Student: The target is a thioredoxin domain-containing protein from Dikarya, possibly just one domain of it, and the binder is a nanobody.

Target sequence: MASASQDSNTRSQPAGGELASFKSIPAKETSPVPTVGDIAPSSPKLRLPDGKLTIIAFLRHCGCPFAEKTFRTLADVSEEHHDVHCIAVSHSSEEATDRWLPQVGGTWSTDVIVDEERDLYAKWGLGLSSTWHALSPSVLWSAYKLGTGEGIWNRTTESGSRWQMSGAFAVNRFGTVVWAHVARSADDIPDFQQALKALSGK

Starting nanobody: QVQLVESGGGLVRTGGSLRLSCAASGSSSGGYTFKWYRQAPGLQREWIATIQPFGLVTYASSVEGRFTGSRENEETVYLYLNNLEPEDTAVYYCEVIVGKTGQSYWGQGTQVTVSS

Here is the predicted structure of the unmutated complex.
């Protein structure tokens, strides 16, 4: 099992994996994006309400520096706020997600849902983005700044699509959405301090 | 370094139940992800369930509805095996993944034998 994991890791890093992340993928029909005051969607992968304060971050693909920054900040929240259920959703394959997580600082107390079929993304209203959303000059500049300023550089994407929209939501104990952030560009990283304030009733 | 203690295996009749446990000892920081696997003689090791740091549990389709995973605390998880059948006979393994480092540790396994 350790050797199988290492073998998979070795064989899963060909140049074609990174190029495949740029391929056009079929659009999936989405539900409306929940807004503040709405009852949060519930589905088999994530059943709500569950009586807990919840922050859910829908990641860009594993390998994206903005996904890494998002995940690192969510993991920090999970260690600072033990009463908040911090959940990250990945649409990269389970194997790619498992290999990526240690590279980006580990889960800490964050739970990770792999939604390779993107059904959960679609249920929360997150469809596909434009080329400008992901690759505009300002987005590319932001990626460079993140690398030089924080040491967070692009990593090889083994699985997942650059066109899947990202976002984040906070849901209170009763299943009501109290904060929502749908990324307007790939570098539009959610501010989880706002999510925490919303969960406290501010 | 993390050490795992697995327990709860044994011999049961078809339709019986067992509770397996897995307890990790080690670092006091970071969350633990626990994964349960089983391996029957002559077969490949099969993933069964993942119990995540906050407590989300996912299952393989082969055991969903019959097996239930739960987290007792940060360092201890259980796997409840219900409605056992002879094909569930296997050595059951626990893997712990340290949330902070991603480092993986394995127990030595516990035997479950289901008789007709």
């Amino acid at each position: 099992m350790a050797s199988a994991s290492q073998d998979s890791n070795t064989r899963s890093q060909p140049a074609g994996g990174e190029l495949a992340s740029f391929k056009s993928i079929p659009a999936k029909e989405t539900s409306p994006v929940p807004t503040v005051g709405d009852i949060a969607p519930s589905s088999p992968k994530l059943r709500l309400p569950d009586g807990k304060l919840t922050i859910i971050a829908f990641l860009r693909h594993c390998g994206c520096p903005f996904a890494e920054k998002t995940f690192r900040t969510l993991a920090d929240v999970s260690e600072e706020h033990h009463d908040v259920h911090c959940i990250a959703v990945s649409h990269s394959s389970e194997e790619a997600t498992d290999r990526w997580l240690p590279q980006v600082g580990g889960t800490w107390s964050t739970d990770v849902i792999v939604d390779e079929e993107r059904d959960l993304y679609a249920k929360w209203g997150l469809g596909l983005s434009s080329t400008w959303h992901a690759l505009s000059p300002s987005v590319l500049w932001s990626a460079y700044k993140l690398g030089t300023g924080e040491g967070i550089w692009n990593r090889t994407t083994e699985s997942g699509s650059r066109w899947q929209m990202s976002g984040a939501f906070a849901v209170n104990r009763f299943g009501t959405v109290v904060w929502a952030h749908v990324a307007r560009s790939a570098d539009d990283i959610p501010d989880f301090q706002q999510a925490l304030k919303a969960l406290s009733g501010k | 370094q993390v050490q795992l203690v697995e327990s709860g295996g044994g011999l049961v009749r078809t339709g019986g139940s067992l509770r397996l446990s897995c307890a990790a000892s080690g670092s006091s920081s970071g969350g633990y992800t626990f994964k349960w696997y089983r391996q029957a003689p002559g077969l490949q090791r099969e993933w069964i369930a993942t119990i995540q740091p906050f407590g989300l549990v996912t299952y393989a389709s082969s055991v969903e509805g019959r097996f239930t995973g739960s987290r007792e605390n940060e360092e201890t998880v259980y796997l409840y095996l219900n409605n056992l059948e002879p094909e569930d006979t296997a050595v059951y393994y626990c893997e712990v993944i340290v949330g902070k480092t991603g480092q993986s540790y394995w127990g030595q396994g516990t035997q479950v034998t289901v008789s007709s």

How do they sit together?

Tutor: The structures and all effects on binding are computed predictions, not measurements. Numbering is sequential along each chain, with no antibody scheme.

The binder's CDR2 loop lies against a target strand. Its Q52 rests on target D111 and V112 and hydrogen-bonds to V112's backbone, while the backbones of binder F54 and L56 bond to D111. In CDR1, G31 makes a backbone hydrogen bond with target W108, and K35 forms a salt bridge with target D98, on a helix. CDR3's K100 leans on W108.

Student: The first trial is Q52N, at the glutamine holding target D111 and V112. What happens?

Tutor: It ranks far lower, so the starting design remains the template, the best so far on which each swap is made. The variant has no reliable placement. Asparagine keeps the amide but is one carbon shorter, so it may fail to reach the target's backbone.

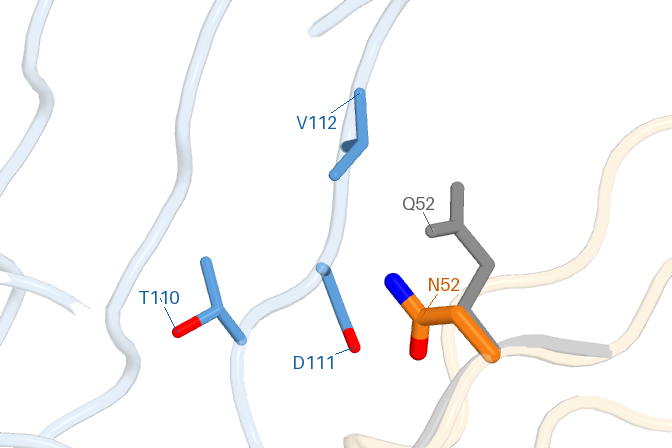
Q52N laid onto the earlier pose, with the old side chain gray, the new one orange, and target T110, D111 and V112 blue. Each close-up shows one of several predicted models, with close polar atoms joined by dashes; the text follows the consensus of the predictions, so the two can differ.

Student: What about F54R? That CDR2 phenylalanine lies against target K52, V84 and H85.

Tutor: This ranks higher and becomes the template. Arginine hydrogen-bonds to the backbone of target H82, contacts H85, S109 and D111, and keeps the backbone bond to D111. Binder L56 gains target I87, while binder P53 loses S109. The site probably suits a long side chain with a hydrogen-bond donor at its tip.

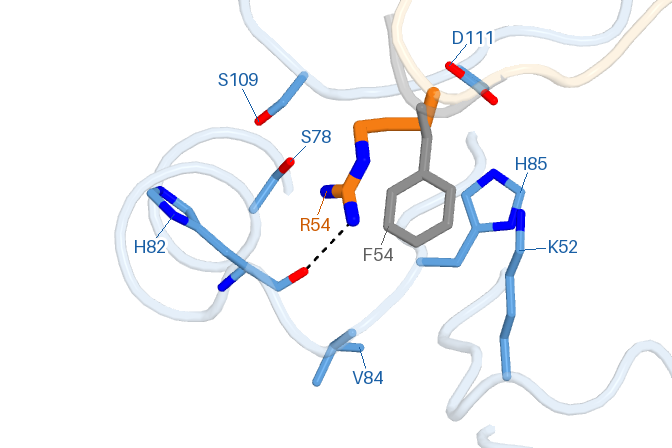
F54R among target K52, H82, V84, H85, S109 and D111.

Student: In CDR1, S29 only grazes target W108. How does S29Q fare?

Tutor: It ranks about level, and the template stays. Glutamine also just grazes W108, so the added length seems to find nothing to hold.

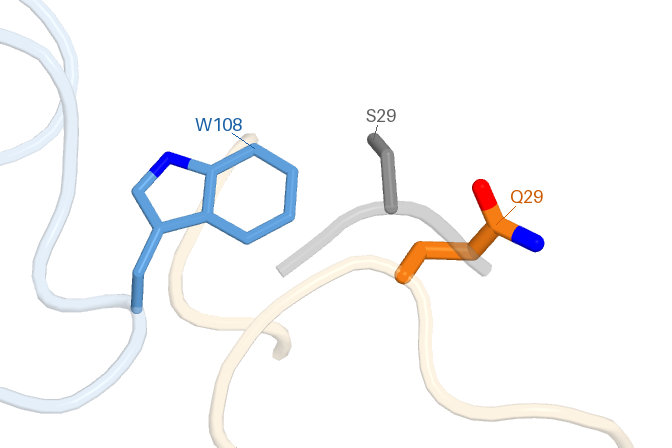
S29Q beside target W108.

Student: Next comes R54E+G99P+G102A. R54 bonds to target H82 and D111. In CDR3, G99 pairs its backbone with target T107, and G102 brushes target P102.

Tutor: The combination ranks far lower, with no dependable pose, and is dropped. Glutamate cannot donate arginine's side-chain hydrogen bond, and proline restricts the backbone and removes its amide hydrogen. Either could matter, but no swap is isolated.

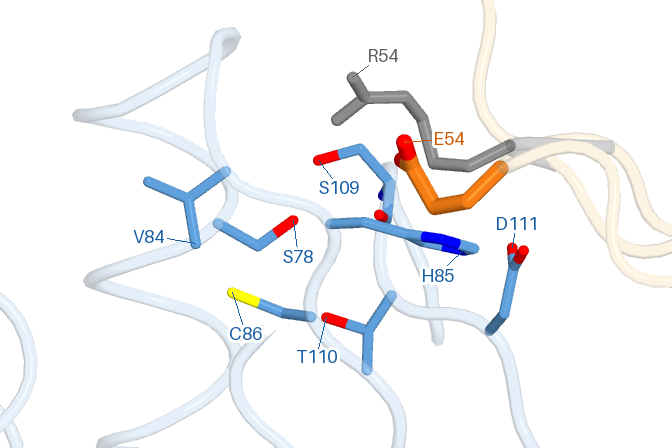
R54E laid onto the earlier pose, near target V84, H85, S109 and D111.

Student: And P53I? This CDR2 proline lightly touches target T107, W108, T110 and D111.

Tutor: The ranking hardly moves, so proline stays. Isoleucine settles against T107 and W108, and its backbone bonds to D111, but binder L56 stops packing against D111. The gains and loss may cancel.

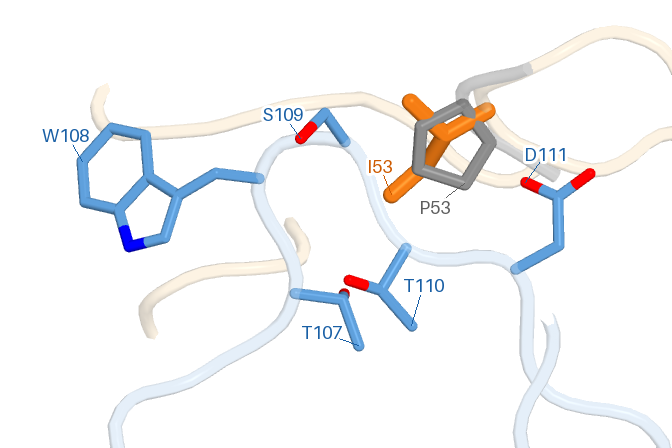
P53I along target T107 through D111.

Student: What does G102I do, where the binder's glycine brushes target P102?

Tutor: It ranks much the same and is not kept. Isoleucine meets target D98, L101 and P102, and binder G55 gains a backbone bond to target D111. However, binder R54 and L56 lose their packing against target H85, and L56 also loses I87. Contact in CDR3 apparently comes at CDR2's expense.

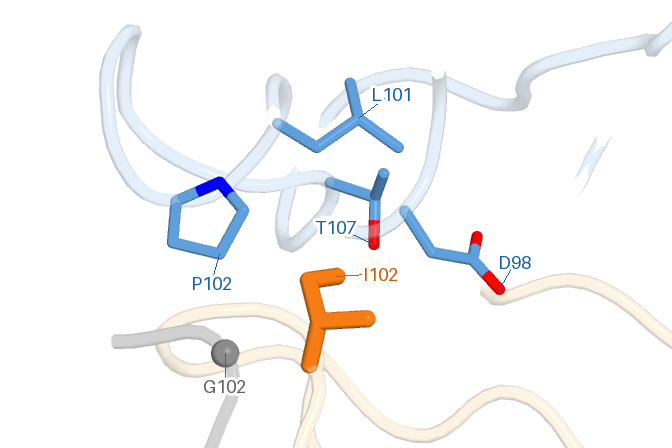
G102I with target D98, L101, P102 and T107.

Student: Binder L56 sits against target H85, I87, D111 and I113. What comes of L56I?

Tutor: Roughly a tie, so the template keeps leucine. Isoleucine covers the same residues and retains the backbone bond to D111, and binder G55 again bonds there. This patch of strands seems to accept either medium-sized hydrophobic side chain.

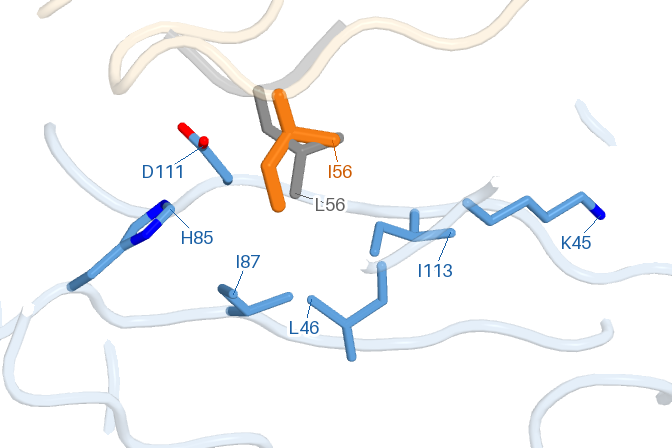
L56I with target L46, H85, I87, D111 and I113.

Student: Consider Q52R+P53L+R54K in CDR2. Q52 holds target D111 and V112, P53 skims the loop around target W108, and R54 reaches target H82 and H85.

Tutor: That ranks far lower and is discarded, with no trustworthy pose. Arginine may fit poorly in glutamine's place, and lysine may not reproduce arginine's hydrogen bonding, but their effects cannot be separated from each other or from leucine's.

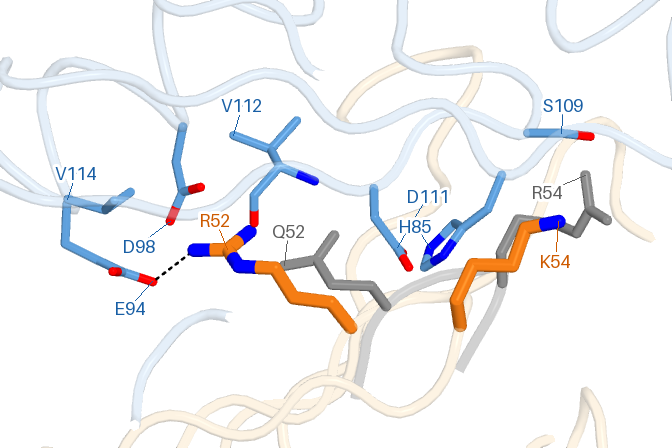
R54K and Q52R with target H85, E94, D98, D111 and V112.

Student: How about T101G? That CDR3 threonine makes only glancing contact with target P102.

Tutor: It ranks higher, so T101G joins F54R in the template. Glycine forms a backbone-to-backbone hydrogen bond with target G105. Binder P53 now rests on target S109 and T110, and binder G55 bonds to D111. Glycine's flexibility probably lets the two loops approach. The G55 bond is unlikely to be the whole explanation, since it also appears in trials that tie.

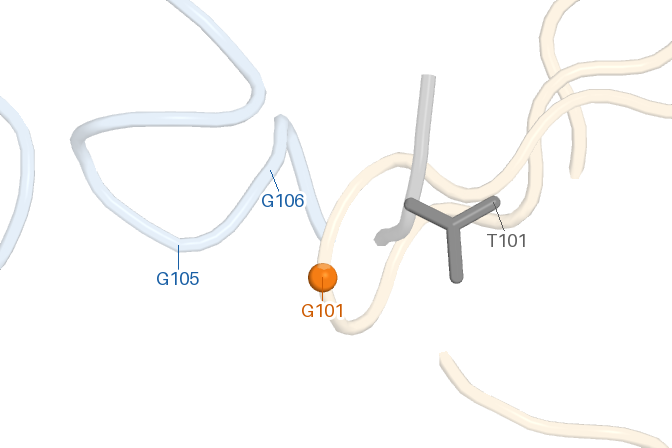
T101G beside target G105 and G106.

Student: K35T replaces the CDR1 lysine that pairs with target D98. Where does it land?

Tutor: Far lower, and lysine stays. Threonine makes no lasting target contact. Binder P53 also loses target T110 and D111, and binder G55 loses its bond. A short, neutral side chain cannot make the salt bridge, which may help hold CDR2 in place too.

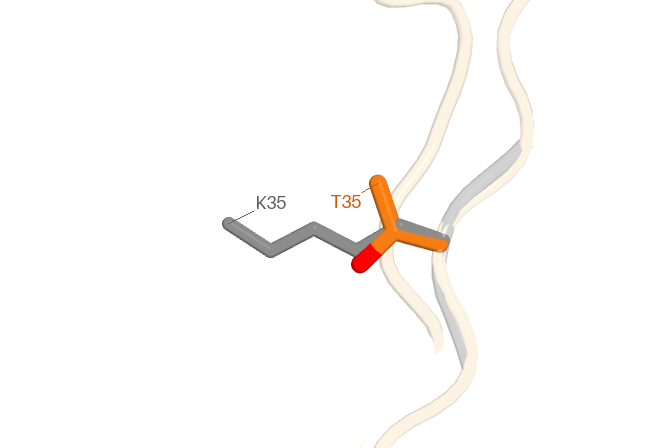
K35T with the old binder laid onto the new pose and no target residue close enough to draw.

Student: What about G30F+G55F+K100R? G30 in CDR1 skims target E79, W108 and S109, G55 bonds to target D111, and K100 leans on W108.

Tutor: Together they rank far lower, leaving the template unchanged. The binder cannot be placed with confidence. Replacing glycines with rings could crowd the interface or strain the loops, though the arginine might also contribute.

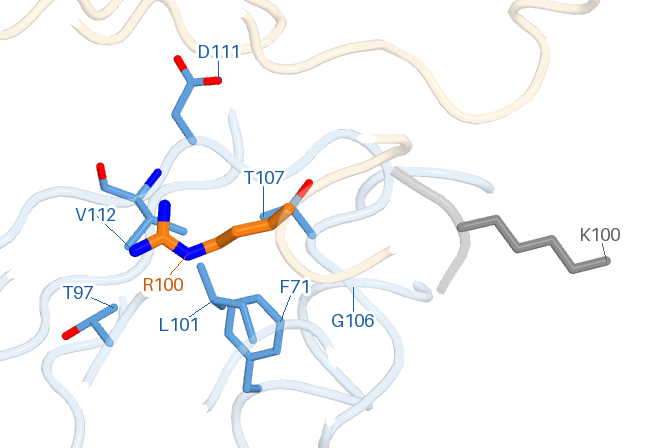
K100R laid onto the earlier pose, near target F71, L101, G106 and T107.

Student: T58 in CDR2 has no steady contact with the target. What does T58Q do?

Tutor: It ranks lower and is set aside. Glutamine brushes target V112, I113 and V114, and the pose shifts. Binder P53 loses target S109 and T110, and binder G55 loses its bond to D111. In this template, the faint new contacts apparently fail to offset the displacement.

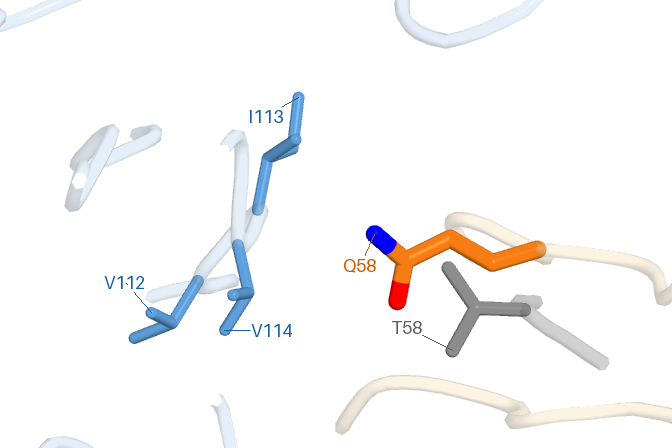
T58Q beside target V112, I113 and V114.

Student: Then K35G+Q52Y+G55L, changing the salt bridge to target D98 and the residues bonded to target V112 and D111?

Tutor: This variant ranks far lower and is not carried forward. No reliable pose emerges. That agrees with the sensitivity of binder positions 35 and 52 to single swaps, although each change's share is unknown.

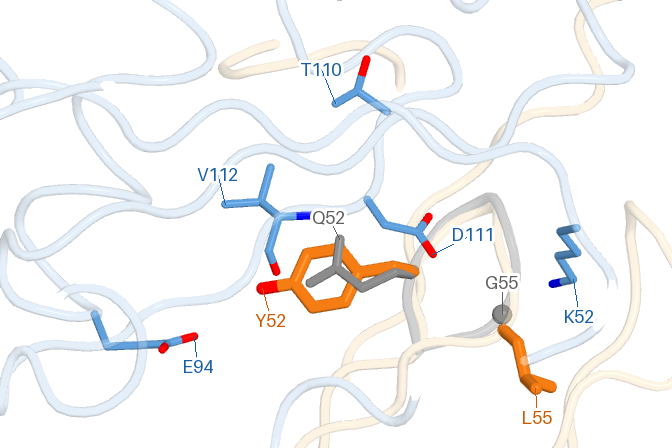
Q52Y and G55L laid onto the earlier pose, near target K52, E94, D111 and V112.

Student: And S29F+V57I+T58Q? None of these CDR1 and CDR2 residues steadily touches the target in the template.

Tutor: The trio ranks higher and enters the template. F29 and I57 still make no steady contact, Q58 grazes target V112 and I113, and binder R54 gains a backbone bond to target K52. These contacts do not clearly explain the result. Since T58Q alone ranks lower, one or both companions presumably matter, perhaps through loop shape.

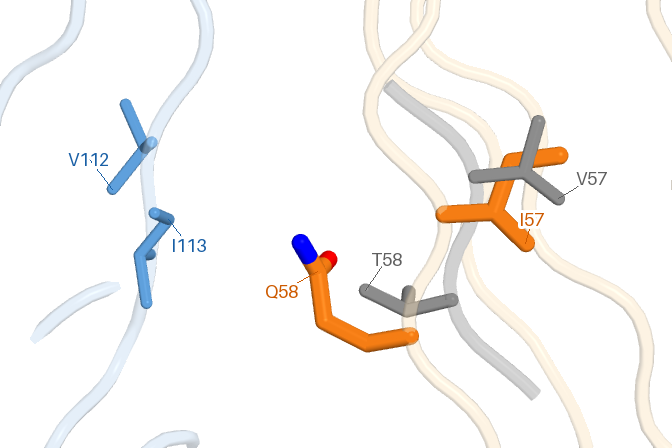
T58Q and V57I with target V112 and I113.

Student: Binder K35 now forms salt bridges with both target E94 and D98. How does K35A compare?

Tutor: It ranks far lower, so lysine is retained. Alanine has no stable contact, and the binder shifts. Its P53 loses target S109 and D111, and its G99 loses the backbone bond to target T107. As with threonine, the likely cause is losing a long, positive anchor to the acidic helix.

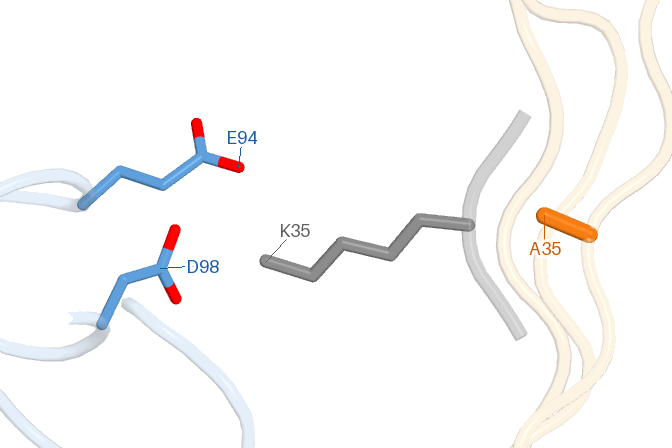
K35A with target E94 and D98.

Student: What of L56W+G101S+G102F? L56 covers target H85, I87, D111 and I113, G101 bonds to target G105, and G102 skims target P102 and G106.

Tutor: The ranking is far lower, and the template stands. The pose is too uncertain to read. Tryptophan may be too bulky for the strand patch, or CDR3 may need glycine's flexibility at 101, but this trial cannot assign the cause.

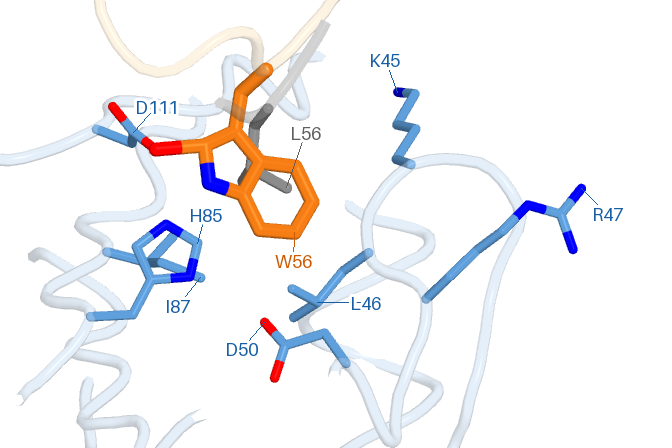
L56W among target L46, H85, I87 and D111.

Student: Which design is best overall?

Tutor: The one carrying S29F+F54R+V57I+T58Q+T101G. It ranks far higher than the start, and its predicted interface is confident.

Final nanobody: QVQLVESGGGLVRTGGSLRLSCAASGSSFGGYTFKWYRQAPGLQREWIATIQPRGLIQYASSVEGRFTGSRENEETVYLYLNNLEPEDTAVYYCEVIVGKGGQSYWGQGTQVTVSS

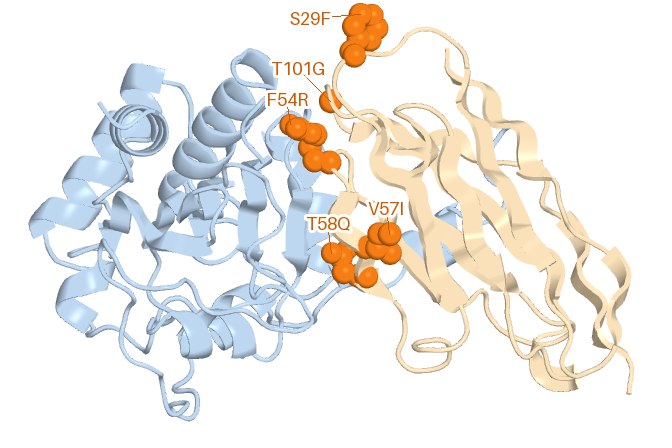
The whole final complex, with the target pale blue, the binder pale orange, and side chains that differ from the start as orange spheres.

Student: So what does this target want from a binder?

Tutor: The predictions favor a long, positive lysine at binder position 35, facing target E94 and D98, and a glutamine at 52 that reaches the backbone of target V112. At 54 they prefer arginine to phenylalanine, with bonds to the backbones of target H82 and V84. At 56, leucine or isoleucine suits the patch around target I87 and I113.

They also favor close backbone contact. Binder residues 54 to 56 bond to target D111, while binder G31, G99 and G101 pair with the target loop from G105 to W108, with glycine outranking threonine at 101. Binder F29, I57 and Q58 are supported only as a set.

Isoleucine at binder position 53 or 102 adds contact without improving predicted binding. Avoid shortening binder K35 or Q52, and be wary of enlarging the glycines whose backbones bond to the target, though that warning rests mostly on combined swaps.